User: The target is an archaeal ASCH domain-containing protein, and the binder is a nanobody.

Target sequence: MVRATPLFMVKKEVFEWIKTGQKTIELRKGKAKAGDHAVFQCGRSILRGEIISKNEGMLSTLLRNLDFKEVIPSANSIEEAIAYIRKLYGTPDGTFTAYRFSLAR

Starting nanobody: EVQLVESGGGQVETGGSLRLSCQASGSPISSYTTAWFRQRPGKEREFVATINRYNGITTYGSSVKGRFTISRDNAKSTVYLQMNSLKPEDTAVYYCYAVRGGVQSWGQGTQVTVSS

In silico complex, binder last:
């Protein structure tokens, strides 16, 4: 077992969603990284916790199988959530990983 | 190491209720963020509910919100899943899961069958 700690650099808006408990799932392009610990960073601010589950799949499939507001709380539809994520990554094709996490607070 | 044993599964009619228990041994359940997952026939294992070791905050999968409640009794080293308003779609093997840092454990599962 490799001791890896995924570090998720996030925008201030996203960091606040995590901090307030509105966001409990992080989507990232690519296959699941090793490790069971999550670190979210915005500037010098850090939030730490545990990864509960990792699910790999196509973006739309993942968002249909999840509560999309746990990923993008400001979205009012799956389409809005996809659009938000696409702004971060450009093209959405390929595998994404959904990391469900549990933070202090 | 923590060992997890689920119980309380069984057969129940649509609209009925069941309470699953997950008893921890080897370490106190309070030291772990714990969760319930389920595997429905022909489907991948999916998230049901979690209770946070830091502050006891709970989170639920969208298909069970409002119907299922996760809770914890630290004195009994047990986590519960109260399942109300059960539907045939809730038929699955339910697994208890615990995680803390680099340590994680799964139970062996308990079958829940919801009949029409």

Where does it sit?

Model: It covers strands carrying the target's E50, I52, R100, S102 and L103, along with loop residues such as D36 and D67. All three CDRs and part of the framework make contact. Numbering is sequential along each chain, not an antibody scheme. The structures here are modeled, so every effect on binding is a prediction, not a measurement.

User: Each round changes the baseline, the best design so far. What does N52→H in CDR2 do?

Model: It is a large predicted loss. The binder's N52 hydrogen-bonds to the target's S102 and the backbone of L103. With histidine no reliable pose emerges, perhaps because the ring cannot reproduce that geometry.

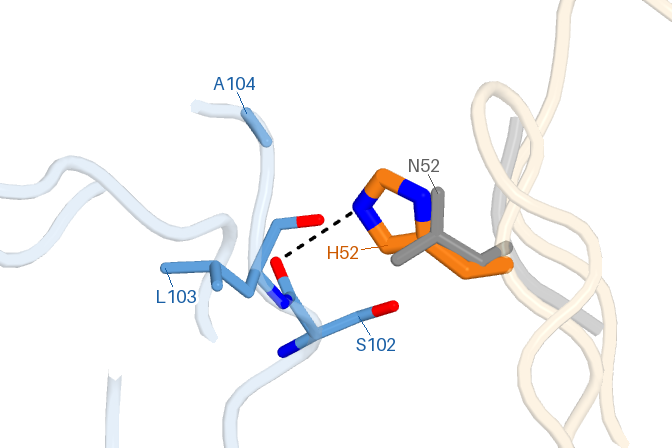
N52→H near the target's S102 and L103, with the old side chain gray, the new one orange and target residues blue. Each close-up shows one of several predicted models, with close polar atoms joined by dashes; the text counts only contacts that most of the models share.

User: And Y54→P, in the same loop?

Model: The design is predicted to bind far worse. Tyrosine rests against the target's L103 and A104, while the proline variant has no dependable placement. Proline offers less surface and restricts the backbone, either of which could matter.

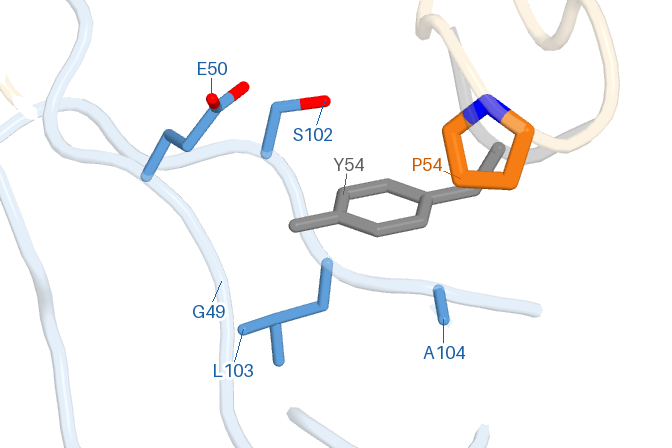
Y54→P overlaid on the baseline pose, near the target's L103 and A104.

User: What about A35→R, Y54→K and V99→T, one in each CDR?

Model: This is expected to be a weaker binder. A35 has no stable contact, V99 grazes the target's E50 and I51, and Y54 covers L103 and A104. The variant's pose is uncertain. Two new positive charges may suit this partly nonpolar surface poorly, but no single change can be blamed.

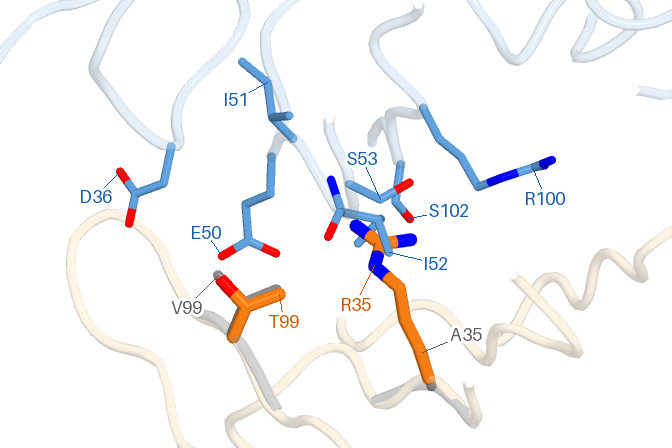
A35→R and V99→T overlaid on the baseline pose, near the target's E50, I51 and I52.

User: How do N52→A and CDR3's R100→N fare?

Model: Together they are expected to reduce affinity sharply, and the model finds no convincing pose. Alanine cannot make N52's side-chain hydrogen bonds. The binder's R100 bonds to the target's E50 through its backbone, which asparagine retains, so position 52 is the likelier cause.

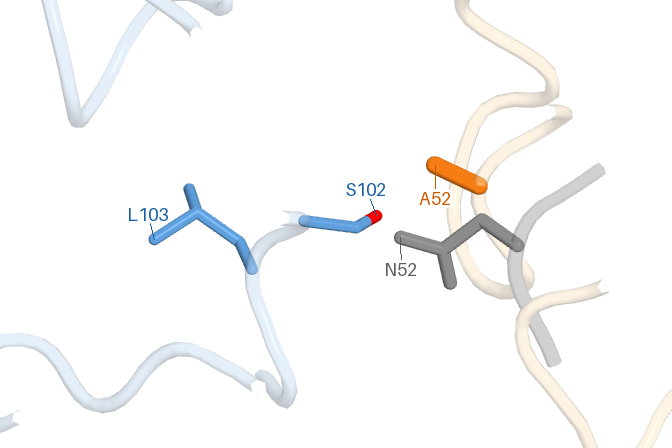
N52→A beside the target's S102 and L103.

User: Suppose N52→G comes with R100→H and G102→N in CDR3?

Model: By the model, that is much less likely to bind. No clear pose remains. Glycine removes the side chain bonding to the target's S102 and L103, and the other changes alter residues whose backbones bond to E50 and D36. Their effects cannot be separated here.

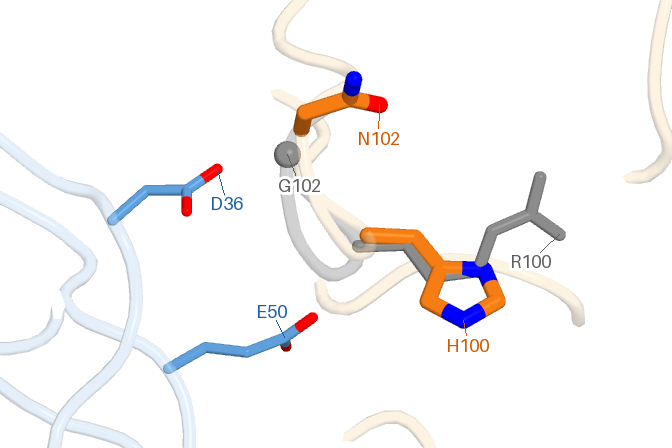
G102→N and R100→H overlaid on the baseline pose, near the target's D36 and E50.

User: And R100→H by itself?

Model: That is a predicted gain, and it becomes the baseline. Histidine only brushes the target's E50, giving up the backbone bond. Elsewhere, the binder's Y54 trades packing on L103 for a hydrogen bond to the target's H37, and framework S62 gains hydrogen bonds to D67. The benefit therefore seems indirect.

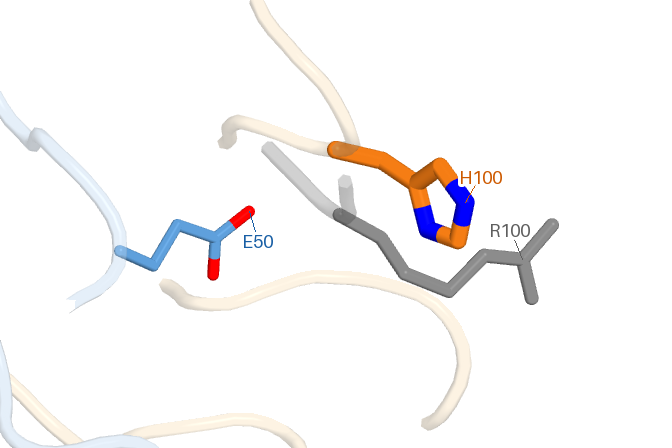
R100→H beside the target's E50.

User: What happens with N52→E, R53→S and Y54→L in CDR2?

Model: The nanobody is predicted to bind worse, and it docks differently. Its E52 forms a salt bridge with the target's R100 and a hydrogen bond with the target's S53, replacing the bonds to S102 and L103. Position 53 loses its salt bridge to E50, and L54 moves from H37 and A104 to N65 and L66. The new charge pair apparently does not repay those losses.

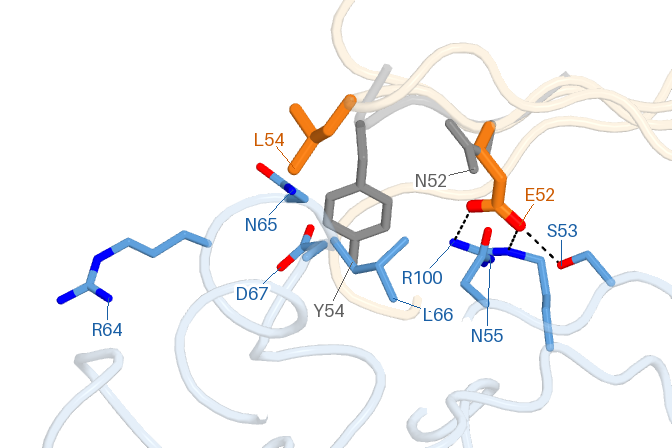
Y54→L and N52→E near the target's N65, L66 and R100, with the old binder overlaid on the new pose.

User: How about T50→N in CDR2, with Y97→R and V99→I in CDR3?

Model: A large predicted loss follows. The binder's Y97 lies against the target's I52 and bonds to its backbone, while T50 and V99 touch it lightly. The variant cannot be placed with confidence. More polar groups around isoleucine may be unfavorable, though none of these changes is isolated.

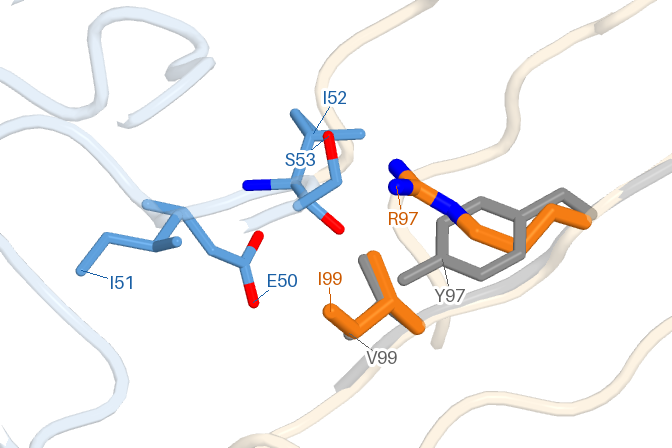
V99→I and Y97→R overlaid on the baseline pose, near the target's E50, I51 and I52.

User: What does G101→Y in CDR3 do?

Model: It is expected to be a far weaker binder. Glycine's backbone bonds to the target's E50, and with tyrosine the pose becomes unreliable. The ring may lack room in this baseline's arrangement.

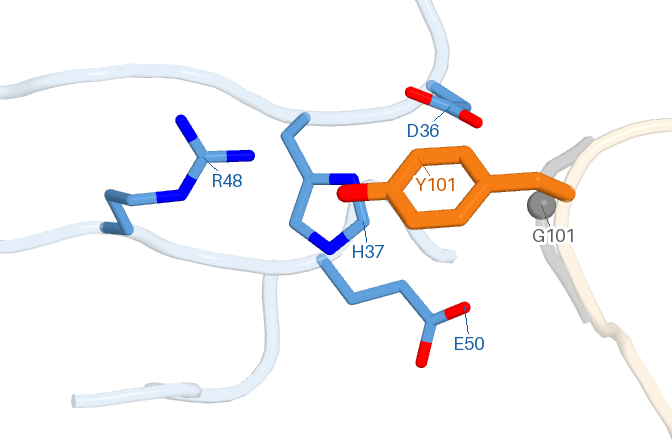
G101→Y overlaid on the baseline pose, near the target's H37, R48 and E50.

User: And N52→S?

Model: The model makes it much less likely to bind, with no trustworthy pose. Serine can hydrogen-bond, but it is shorter than asparagine and may not reach the target's S102 and L103 from this position.

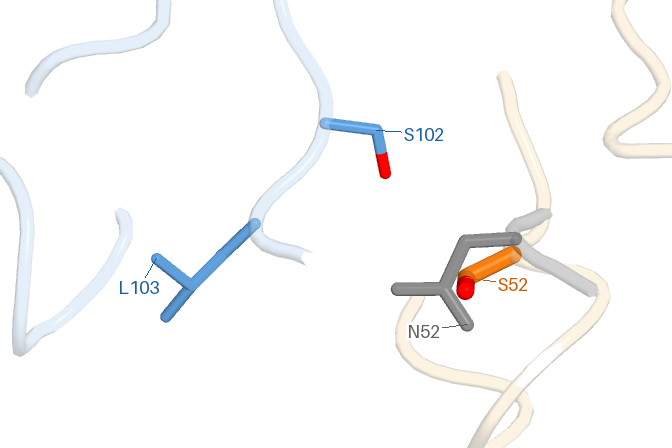
N52→S overlaid on the baseline pose, near the target's S102 and L103.

User: What if N52→S, R53→S and G101→Y come together?

Model: The combination is expected to enhance affinity and becomes the baseline. The pose shifts. The binder's S52 keeps the bond to the backbone of the target's L103, while its S53 gives up the salt bridge to E50. Y101 retains the backbone bond to E50, lies against H37 and bonds to the backbone of R105. The binder's Y54 leaves H37 and returns to L103, F47 picks up I52, and T33 now packs against E50 instead of bonding to it.

Two of these changes are large predicted losses alone, so context matters. Shortening CDR2's side chains may permit a shift that accommodates the tyrosine.

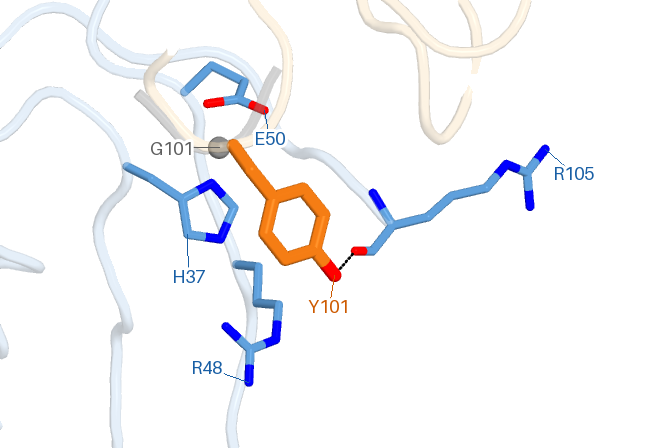
G101→Y near the target's H37, E50 and R105, with the old binder overlaid on the new pose.

User: From there, what about S52→Y?

Model: It is predicted to bind much worse. Serine bonds to the backbone of the target's L103, whereas the tyrosine variant finds no settled pose. A large ring probably crowds this close approach.

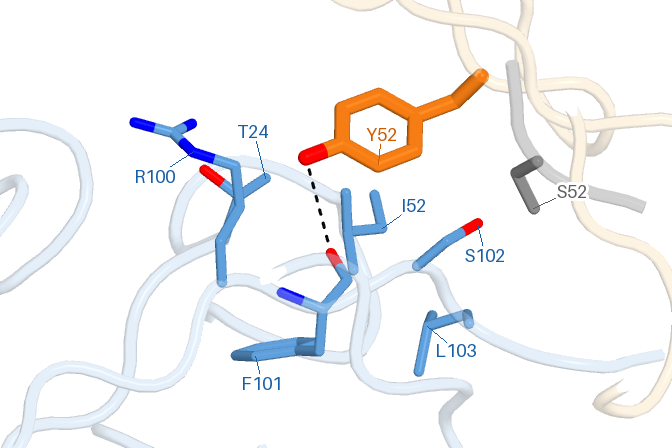
S52→Y near the target's R100, S102 and L103.

User: And S52→R and T59→V in CDR2, with Y101→G?

Model: Affinity is expected to fall steeply, and the pose is uncertain. The changes remove the serine that bonds to the target's L103, alter the threonine touching T24, and delete the ring lying on H37. Any of these could contribute.

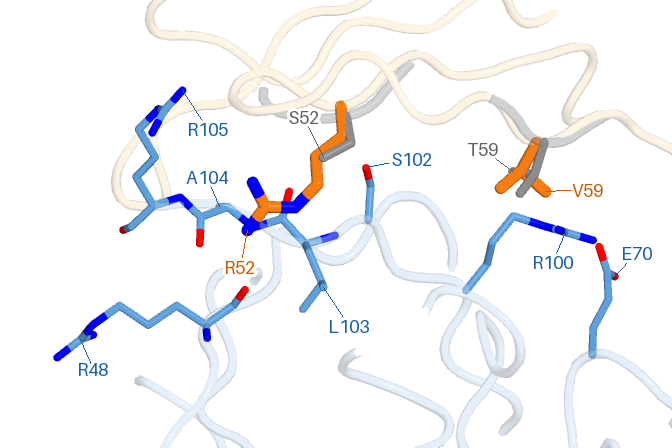
S52→R and T59→V overlaid on the baseline pose, near the target's R100, S102 and L103.

User: What does S31→D in CDR1 do?

Model: Predicted binding is essentially unchanged, so the baseline stays. Neither side chain has a lasting contact with the target. A backbone hydrogen bond appears between the binder's Y54 and the target's L103, without an evident benefit.

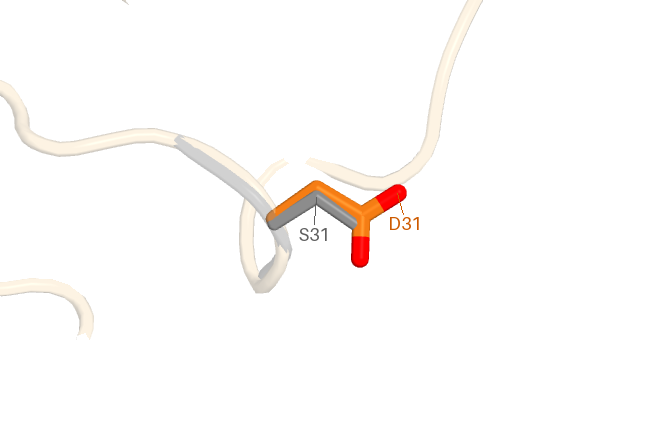
S31→D, with no target residue close enough to draw.

User: How do T50→V and Y54→L fare?

Model: The pair is predicted to bind better and is carried forward. Threonine only skims the target's I52 and S102, while valine packs against both, plausibly because a methyl suits isoleucine better than a hydroxyl does. L54 keeps tyrosine's contacts with L103, A104 and R105 and adds a backbone-to-backbone bond with L103. The binder's V103 also gains contact with the target's R3, while T59 leaves T24. Neither change can take sole credit.

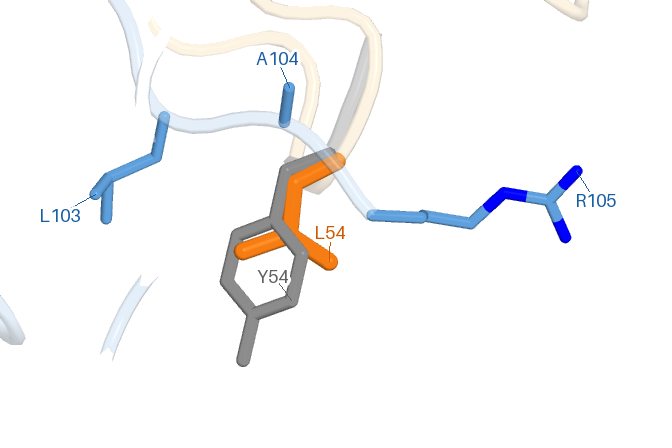
Y54→L against the target's L103, A104 and R105.

User: And V103→K in CDR3?

Model: That brings a large predicted loss. Valine rests on the target's R3, but lysine holds no stable contact, and the binder's Y101 loses its packing on H37. Repulsion between lysine and arginine may unsettle the loop.

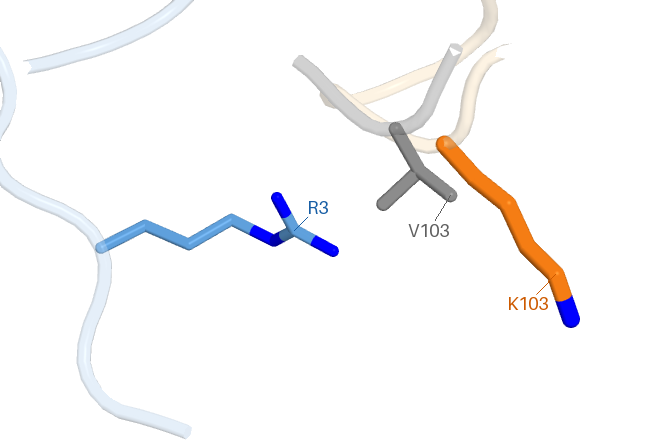
V103→K beside the target's R3.

User: Which design is best overall?

Model: It is the one carrying T50→V, N52→S, R53→S, Y54→L, R100→H and G101→Y. It is expected to be a far stronger binder than the start, and its modeled interface is confident.

Final sequence: EVQLVESGGGQVETGGSLRLSCQASGSPISSYTTAWFRQRPGKEREFVAVISSLNGITTYGSSVKGRFTISRDNAKSTVYLQMNSLKPEDTAVYYCYAVHYGVQSWGQGTQVTVSS

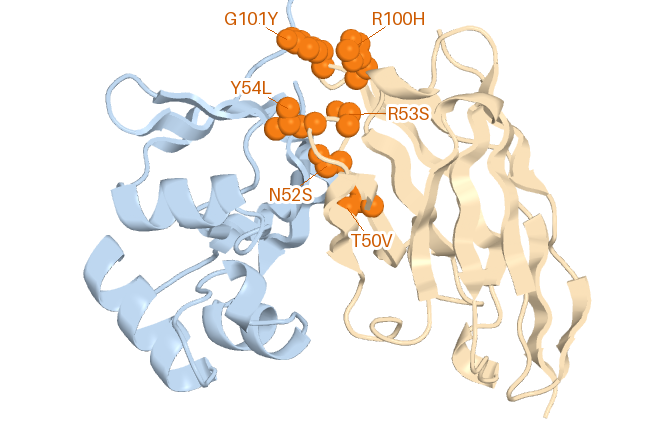
The final complex, with the target pale blue, the binder pale orange and side chains that differ from the start as orange spheres.

User: What does this target want from a binder?

Model: The predictions favor nonpolar cover for the target's I52, supplied by the binder's F37, F47 and V50. Along the target's L103 to R105, they favor a compact hydrogen-bonding residue at binder position 52 and a hydrophobic one at 54. Asparagine suits position 52 in the starting pose, while serine suits it alongside the binder's S53 and Y101.

In that combination, Y101 provides an aromatic ring against the target's H37 and a hydrogen bond to R105's backbone. The target's E50 takes backbone bonds from the binder's Y101 and G102, with packing from T33 and V99, and needs no salt bridge. The binder's K65 pairs with the target's D67, Q104 bonds to D36, and uncharged V103 rests on R3.

The predictions disfavor bulky residues at binder position 52, proline at 54, lysine at 103, and introducing either S52 or Y101 without its companion changes.